The target is a RelE/ParE family toxin from a Polyangiaceae bacterium: MNVFISTRAGRAAARINARWSKHADFPSTFAQELLEAIDFLGSVDTPGTPFPTEKRPGLKRLLMPKSRCHIHFEIDERKQMIRVLHVWDGRRETTPKL

The starting binder is a nanobody, numbered sequentially along its chain: QVQLAESGGGLVQPGGSLRLSCSASGGFFLIYTMGWYRQAPGKQRELVASIGLGRRGKTNYADSVKGRFTISRDNVEKRVYLEMNNLKPEDTAVYYCNAGDFVGEYWGQGTQVTVSS

Modelled complex:
Amino acid sequence: MNVFISTRAGRAAARINARWSKHADFPSTFAQELLEAIDFLGSVDTPGTPFPTEKRPGLKRLLMPKSRCHIHFEIDERKQMIRVLHVWDGRRETTPKL
Amino acid sequence: QVQLAESGGGLVQPGGSLRLSCSASGGFFLIYTMGWYRQAPGKQRELVASIGLGRRGKTNYADSVKGRFTISRDNVEKRVYLEMNNLKPEDTAVYYCNAGDFVGEYWGQGTQVTVSS
Repeated sequence: MNVFISTRAGRAAARINARWSKHADFPSTFAQELLEAIDFLGSVDTPGTPFPTEKRPGLKRLLMPKSRCHIHFEIDERKQMIRVLHVWDGRRETTPKL
Repeated sequence: QVQLAESGGGLVQPGGSLRLSCSASGGFFLIYTMGWYRQAPGKQRELVASIGLGRRGKTNYADSVKGRFTISRDNVEKRVYLEMNNLKPEDTAVYYCNAGDFVGEYWGQGTQVTVSS
């Protein structure tokens, strides 16, 4: 499936990556995990875990365990597309409302 | 934010091949849709090929280059390639690397491709 990253998710990913690039002993950890996550989301049948909300009953979540970041996404089966709606750092942020 | 640099252009005979390369620095390469555009003298810049996110990003090609050109990306090395085969005189143009994100588009300075006998 194609993976699409929303404006909100793209801005968040860029901010997280900037922080990792400056501080960590392994400055590329987030970027490498995000690449692996994008490839995983596009290649598996039922990625992530259900994380439904009232607005988004099909919302799913994927944990990136090394960076401790989370990806919130939906699967559009009609368009064969995965929409990444948010990326957030579980150590620094509360769970976003989507 | 992202800076793009193209290379691999040159003079080639009809039927020949070239491989263009685009290196990216700055920004966050993984989230860009990448592409190649070209502009011949006196013509508008046109899309040649684009590639989406990830190692299996969706590719799109202009009809005039389908089956002859192949776009690819290397997300580790932050590079985009255009393999050009069976080149024709009408492929003569300046080729530009392009990166698009949620804010705007970013362009390289271009590399000249000349296909001539």

The site spans two helical stretches of the target, Thr7 to Asn17 and Phe30 to Asp39, plus the N-terminal residues, including a strand from Val3 to Ile5. Every structure and outcome here is a computational prediction, and none comes from an assay. Each mutant is compared with the parent sequence, the best design up to that point. Mutated residues are the binder's, and the residues they touch are the target's.

What does Leu30→Ile do in CDR1, where the leucine rests on the target's Ala31 and Leu35? The predicted effect is positive, and this mutant becomes the parent sequence. Isoleucine keeps those contacts and adds Leu34, so its shape probably suits this hydrophobic helix face better.

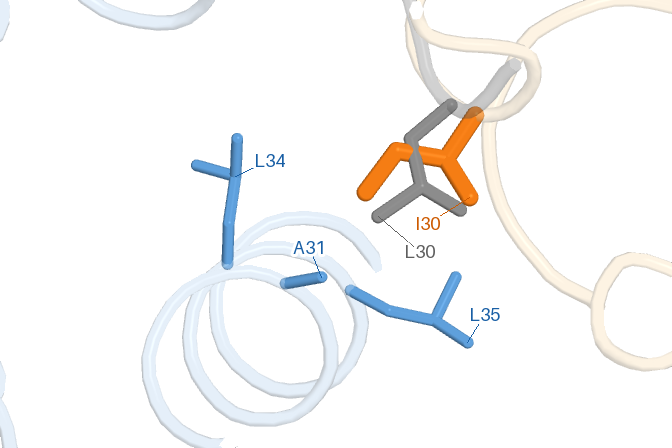
Leu30→Ile beside Ala31, Leu34 and Leu35, with the old side chain gray, the new one orange and the target's residues blue. Throughout, dashed lines are the polar contacts of just the one model drawn; only those that persist from model to model count as bonds in the text.

How about Phe28→Tyr with Leu53→Pro? Phe28 in CDR1 lies between the target's helices against Ala13, Asn17, Phe30, Ala31 and Leu34, while Leu53 in CDR2 touches Ile5. Computed binding goes down sharply, and no reliable pose emerges. Proline may distort CDR2, but the two effects cannot be separated.

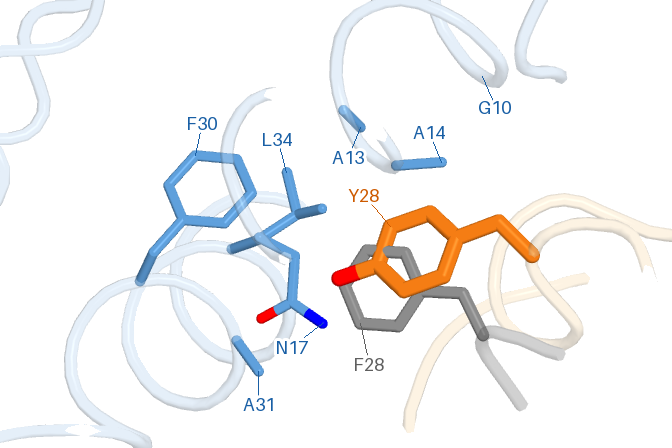
Phe28→Tyr among the target's Ala13, Asn17, Phe30 and Leu34.

Neither Asp101 nor Val103 in CDR3 holds a steady contact, so what follows from Asp101→Leu and Val103→Asp? The pair is predicted to boost binding greatly, and both are carried forward. Leu101 lies along the target's Ile5, Ser6 and Thr7, and Asp103 hydrogen-bonds to Thr7, including its backbone. The binder's Phe102 shifts toward Phe4 and forms a backbone-to-backbone hydrogen bond with Ile5. Together, the mutations seem to fasten CDR3 to the edge of the strand.

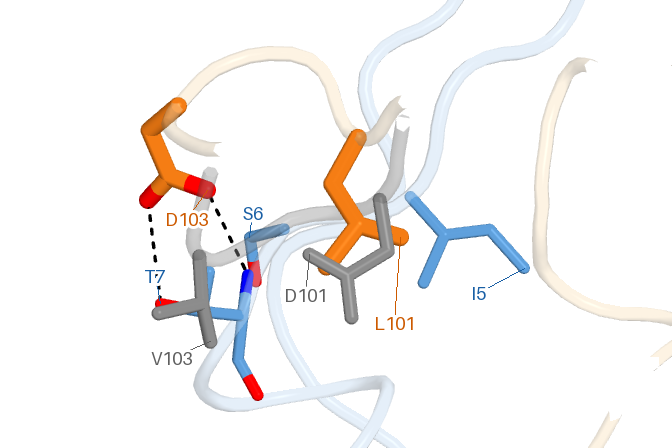
Asp101→Leu and Val103→Asp near Ile5, Ser6 and Thr7, with the old binder laid onto the new pose.

What if Lys58→Asn, at a CDR2 residue that only grazes the target's Asn2, accompanies Asp103→Val, at the partner of Ser6 and Thr7? This is expected to hurt badly. Asn58 settles against Asn2, but Val103 finds no steady partner and the binder's Leu101 slips off Thr7. The lost hydrogen bonds are the likeliest cause.

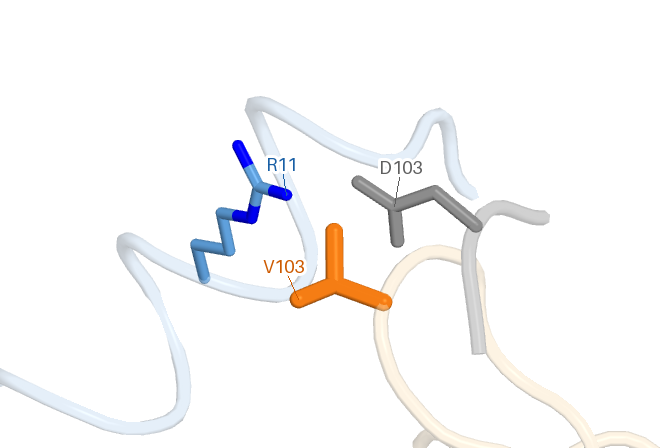
Asp103→Val near the target's Arg11, with the old binder laid onto the new pose.

Leu53 now touches the target's Val3, Ile5 and Ile38, and Phe102 covers Phe4, Ile5, Ser6, Arg83 and Leu85. How do Leu53→Phe and Phe102→Leu fare? The mutant is inferior by the score. Phe53 adds Phe4, while Leu102 keeps the backbone bond but no longer packs against Ile5 or Leu85. These mixed changes point to no clear cause.

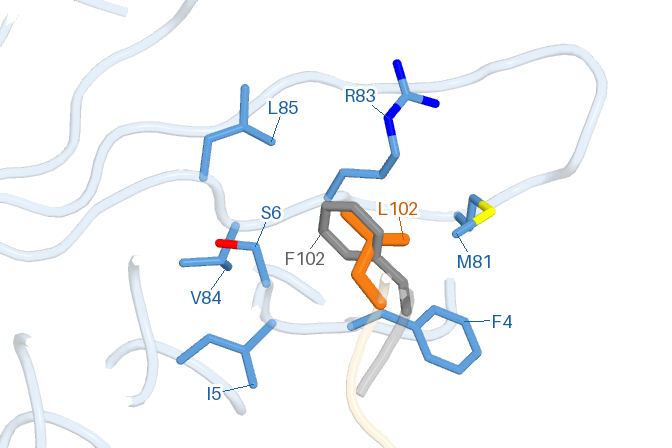
Phe102→Leu beside the target's Phe4, Ile5, Arg83 and Leu85.

What comes of Ile30→Leu, Ile31→Thr, Leu101→Asp and Asp103→Val together? The isoleucines cover the target's Ala31, Leu34, Leu35, Ile5 and Gly10, and the CDR3 pair holds Ile5 through Thr7. The predicted effect is strongly negative. Leu30 loses Leu34, Thr31 loses Gly10, and positions 101 and 103 let go, as does the backbone bond of the binder's Phe102. That bond seems to rely on its neighbors.

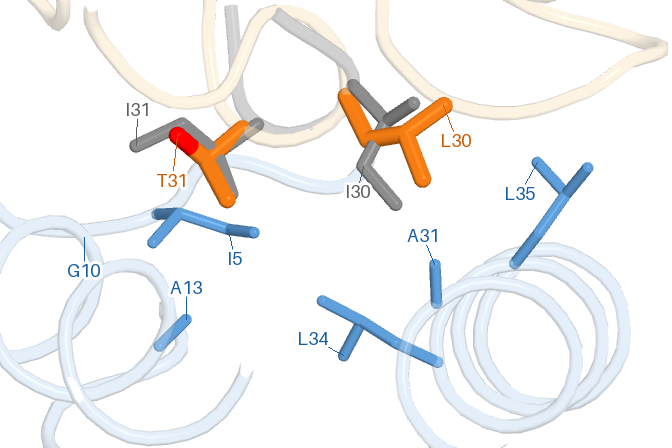
Ile30→Leu and Ile31→Thr near the target's Ile5, Gly10, Ala31, Leu34 and Leu35.

Gly54 in CDR2 skims the target's Leu35, Ile38 and Asp39, and Phe102 spreads from Phe4 to Leu85. Where do Gly54→Tyr and Phe102→Glu lead? They are predicted to diminish binding greatly. Tyr54 meets Leu35 and Asp39, but the binder's Arg55 loses its backbone hydrogen bond to Asp39. Glu102 keeps its backbone bond yet packs only against Phe4 and Arg83. Either change could be responsible.

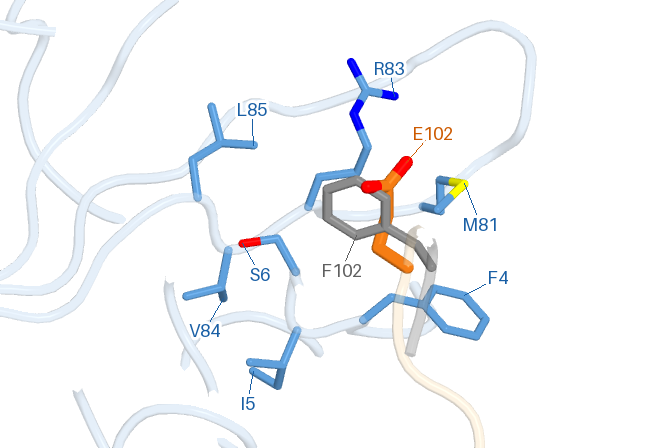
Phe102→Glu near the target's Phe4, Ile5 and Arg83.

And Ile31→Leu alone, where isoleucine sits on the target's Ile5 and Gly10? Computed binding goes down. Leucine keeps Ile5 but trades Gly10 for Leu34. The isomers are similarly hydrophobic, so shape probably matters, with isoleucine better fitting the flat spot a glycine leaves on a helix.

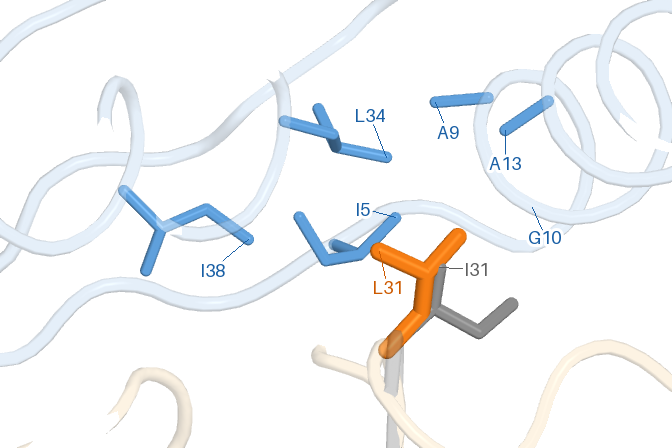
Ile31→Leu among the target's Ile5, Gly10 and Leu34.

What does Gly54→Leu do by itself, given glycine's light touch on the target's Leu35, Ile38 and Asp39? It is expected to hurt a great deal. Leucine nestles against Leu35 and Ile38, but the binder's Arg55 parts from Asp39. A side chain here probably pushes the loop away or disfavors a bend that glycine allows.

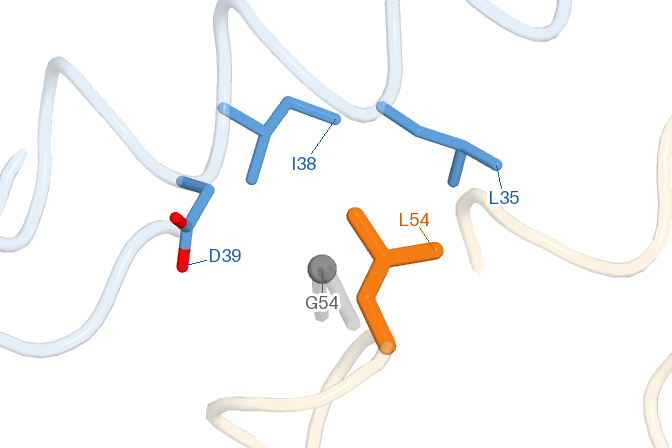
Gly54→Leu beside the target's Leu35, Ile38 and Asp39.

How do Phe28→Asn and Ile30→Met compare, when the ring bridges both target helices and the isoleucine covers Ala31, Leu34 and Leu35? By the score, the mutant is far inferior. Met30 keeps the same partners, whereas Asn28 merely brushes Ala13, and contacts with Asp39 and Thr7 thin out elsewhere. Asparagine is probably too small and polar to replace the ring.

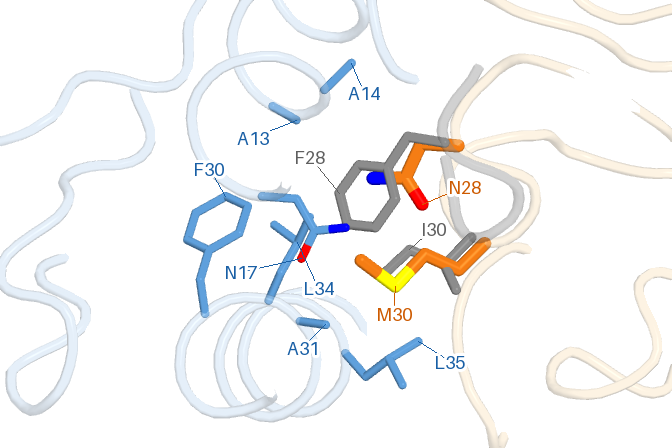
Phe28→Asn and Ile30→Met near the target's Ala13, Asn17, Ala31, Leu34 and Leu35.

What difference does Phe102→Tyr make to a ring lying on the target's Phe4, Ile5, Ser6, Arg83 and Leu85? Computed binding is essentially unchanged, and the parent sequence stays. Tyrosine exchanges packing against Ile5 and Leu85 for Met81 while keeping the backbone bond, suggesting some freedom in this side chain.

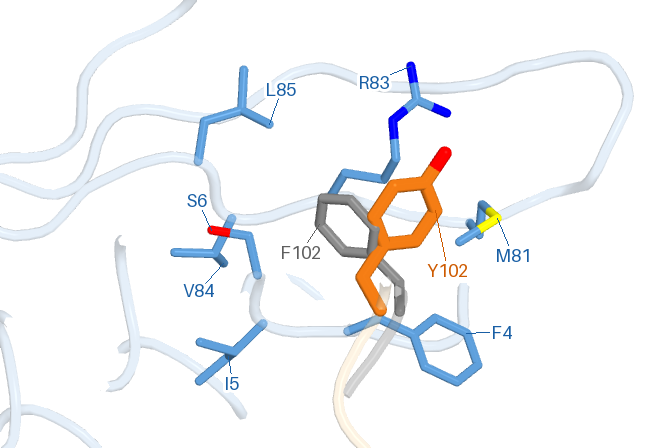
Phe102→Tyr beside the target's Phe4, Met81, Arg83 and Leu85.

What happens with Ile31→Trp, Gly54→Ile, Arg55→Phe and Asp103→Asn? The first touches the target's Ile5 and Gly10, the middle two adjoin Leu35 and Asp39, and the last bonds to Thr7. The predicted effect is severely negative, with no trustworthy pose. Crowding at 31 and 54 is plausible, but no single mutation can be blamed.

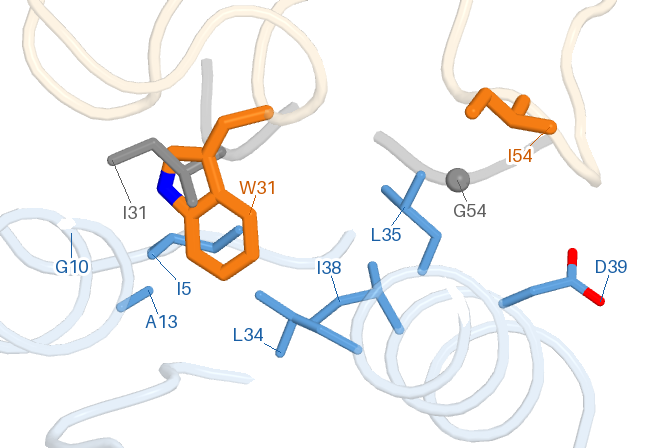
Ile31→Trp and Gly54→Ile near the target's Ile5, Gly10, Leu35 and Asp39.

Gly54 and CDR3's Gly104 only skim the target, the former around Leu35 and the latter at Thr7. What do Gly54→Val and Gly104→Ser bring? They are predicted to diminish binding. Val54 touches Leu35 and Ser104 hydrogen-bonds to Thr7, yet the binder's Arg55 again loses its backbone bond to Asp39, which may outweigh those gains.

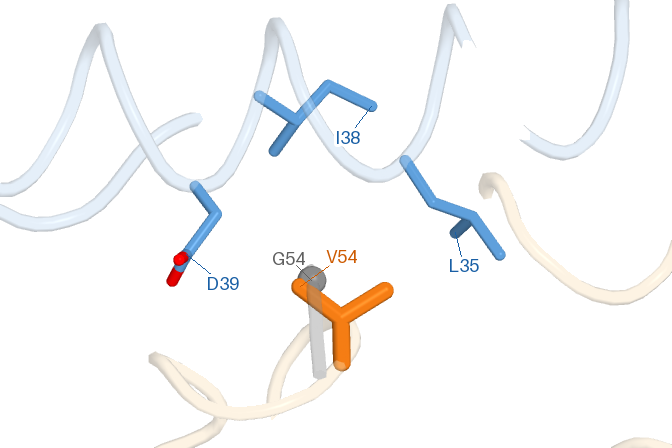
Gly54→Val beside the target's Leu35, Ile38 and Asp39.

What about Phe28→Tyr, Leu53→Ser, Arg55→Lys and Phe102→Thr? Phe28 spans the target's helices, Leu53 touches Val3, Ile5 and Ile38, Arg55 holds Leu35 and Asp39, and Phe102 lines the strand. The combination is expected to help, and it becomes the parent sequence.

Tyr28 leaves Phe30, Ala31 and Leu34 but hydrogen-bonds to Asn17. Lys55 retains the backbone bond to Asp39, adding a salt bridge with Glu36 and a hydrogen bond to Gln32. Ser53 touches only Ile38, and Thr102 keeps the backbone bond to Ile5. The binder's Thr33 and Arg56 also reach Phe4 and Asp39, respectively. The new polar contacts may explain the gain, though the credit is shared. Tyr28's presence here casts suspicion on Pro53 in the earlier pairing.

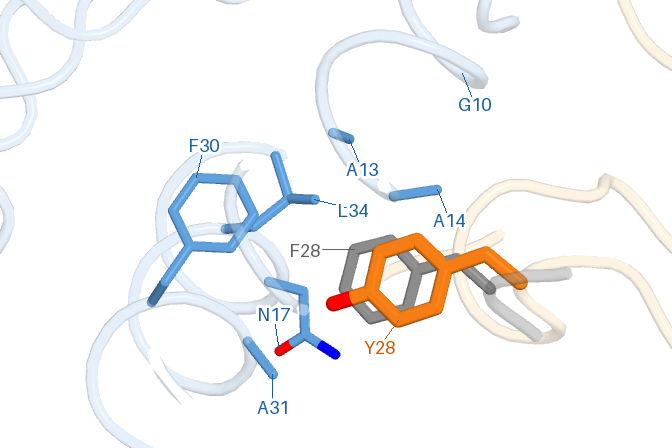
Phe28→Tyr among the target's Ala13, Ala14, Asn17 and Phe30.

How does this parent sequence respond to Ile30→Leu, Lys55→Arg, Leu101→Asp and Thr102→Phe? Ile30 rests on the target's Ala31 and Leu35, Lys55 engages Gln32, Leu35, Glu36 and Asp39, and the CDR3 pair follows Phe4 through Thr7. Computed binding goes down steeply. Leu30 keeps its partners, but Arg55 retains only the backbone bond. Asp101 swaps its packing for a hydrogen bond to Thr7, and Phe102 stops packing against Ile5. The losses in CDR2 and CDR3 probably add up.

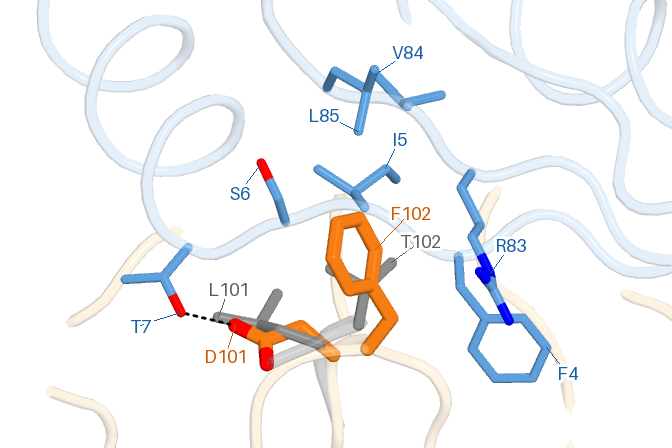
Thr102→Phe and Leu101→Asp along the target's Phe4, Ile5, Ser6 and Thr7.

What results from Tyr28→Phe, Gly54→Asn, Gly57→Gln and Thr102→Arg? Tyr28 bonds to the target's Asn17, both glycines hover by Asp39, and Thr102 touches the strand and Arg83. The mutant is far inferior by the score, and its pose is uncertain. Replacing the glycines may strain CDR2, and Arg102 could repel Arg83, but no contacts are available to check either idea.

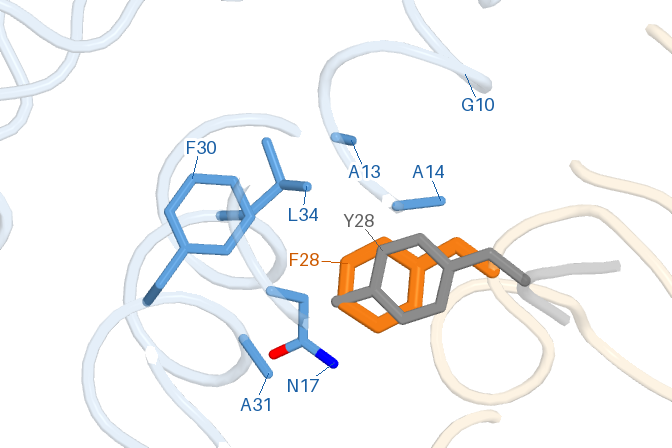
Tyr28→Phe near the target's Ala13, Ala14 and Asn17.

Ile31 touches the target's Ile5 and Gly10, Thr33 meets Phe4, Ser53 meets Ile38, and Lys55 bonds to Gln32 and Glu36. How do Ile31→Ala, Thr33→Leu, Ser53→Thr and Lys55→Tyr play out? They are expected to hurt considerably. Leu33 and Thr53 keep their partners, but Ala31 of the binder no longer reaches Gly10, and Tyr55 loses the salt bridge and the Gln32 bond. Those losses likely contribute, as may the broken link between the binder's Tyr28 and Asn17.

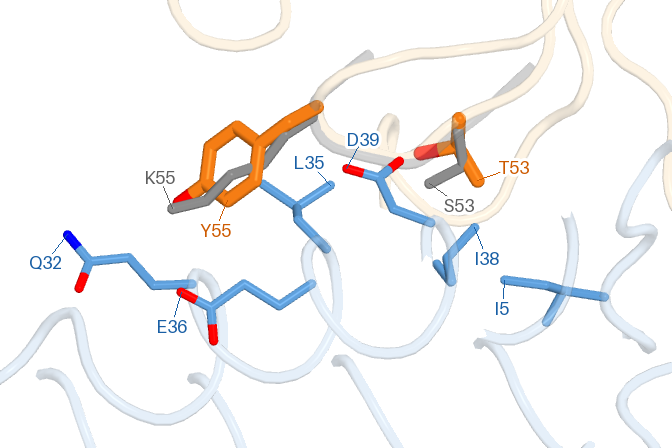
Lys55→Tyr and Ser53→Thr near the target's Gln32, Leu35, Glu36 and Ile38.

And Gly54→His with Lys58→Ser, where glycine skims the target's Leu35, Ile38 and Asp39 and lysine lies against Met1 and Asn2? The predicted effect is strongly negative. His54 contacts Ile38 and Asp39, but the binder's Ser53 leaves Ile38 and its Lys55 leaves Gln32 and Leu35. Ser58 only grazes Asn2. Bulk at 54 again seems to displace its neighbors, although the shorter residue at 58 may also cost something.

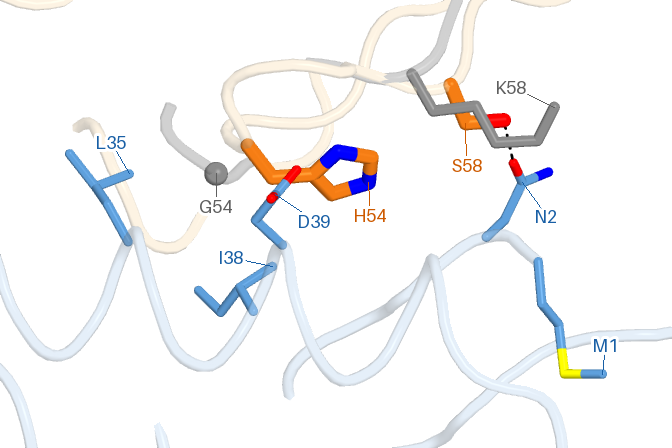
Gly54→His and Lys58→Ser near the target's Met1, Asn2, Ile38 and Asp39.

The best design overall carries Phe28→Tyr, Leu30→Ile, Leu53→Ser, Arg55→Lys, Asp101→Leu, Phe102→Thr and Val103→Asp. It is far superior to the start by the score, and its interface is predicted with confidence.

Its sequence is: QVQLAESGGGLVQPGGSLRLSCSASGGYFIIYTMGWYRQAPGKQRELVASIGSGKRGKTNYADSVKGRFTISRDNVEKRVYLEMNNLKPEDTAVYYCNAGLTDGEYWGQGTQVTVSS

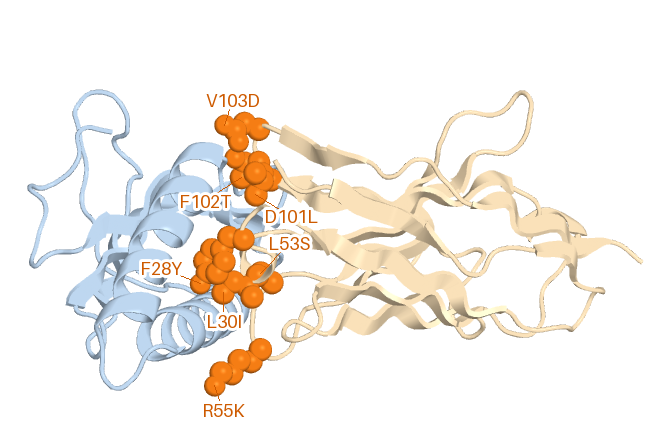
The whole final complex, with the target pale blue, the binder pale orange and the side chains that differ from the start as orange spheres.

For this target, the predictions favor a CDR3 that follows the N-terminal strand, with hydrophobic Leu101 along Ile5 to Thr7 and Asp103 hydrogen-bonding to Thr7. Between them, the backbone of position 102 bonds to Ile5, while its side chain can be aromatic or, in the final combination, threonine. In CDR1 they favor an aromatic ring at 28 near the target's Ala13 and Asn17, and isoleucines at 30 and 31 against its Leu35 and Gly10. In CDR2 they favor glycine at 54, keeping the backbone near the target's Asp39, and, as part of the final combination, small Ser53 and a lysine at 55 that reaches Gln32 and Glu36.

The predictions argue against any side chain tried at 54, even one that adds contacts, and against leucine at 31. Less certainly, because these came with other mutations, they disfavor a small polar residue at 28, proline at 53, charge at 101 or 102, and giving up Asp103.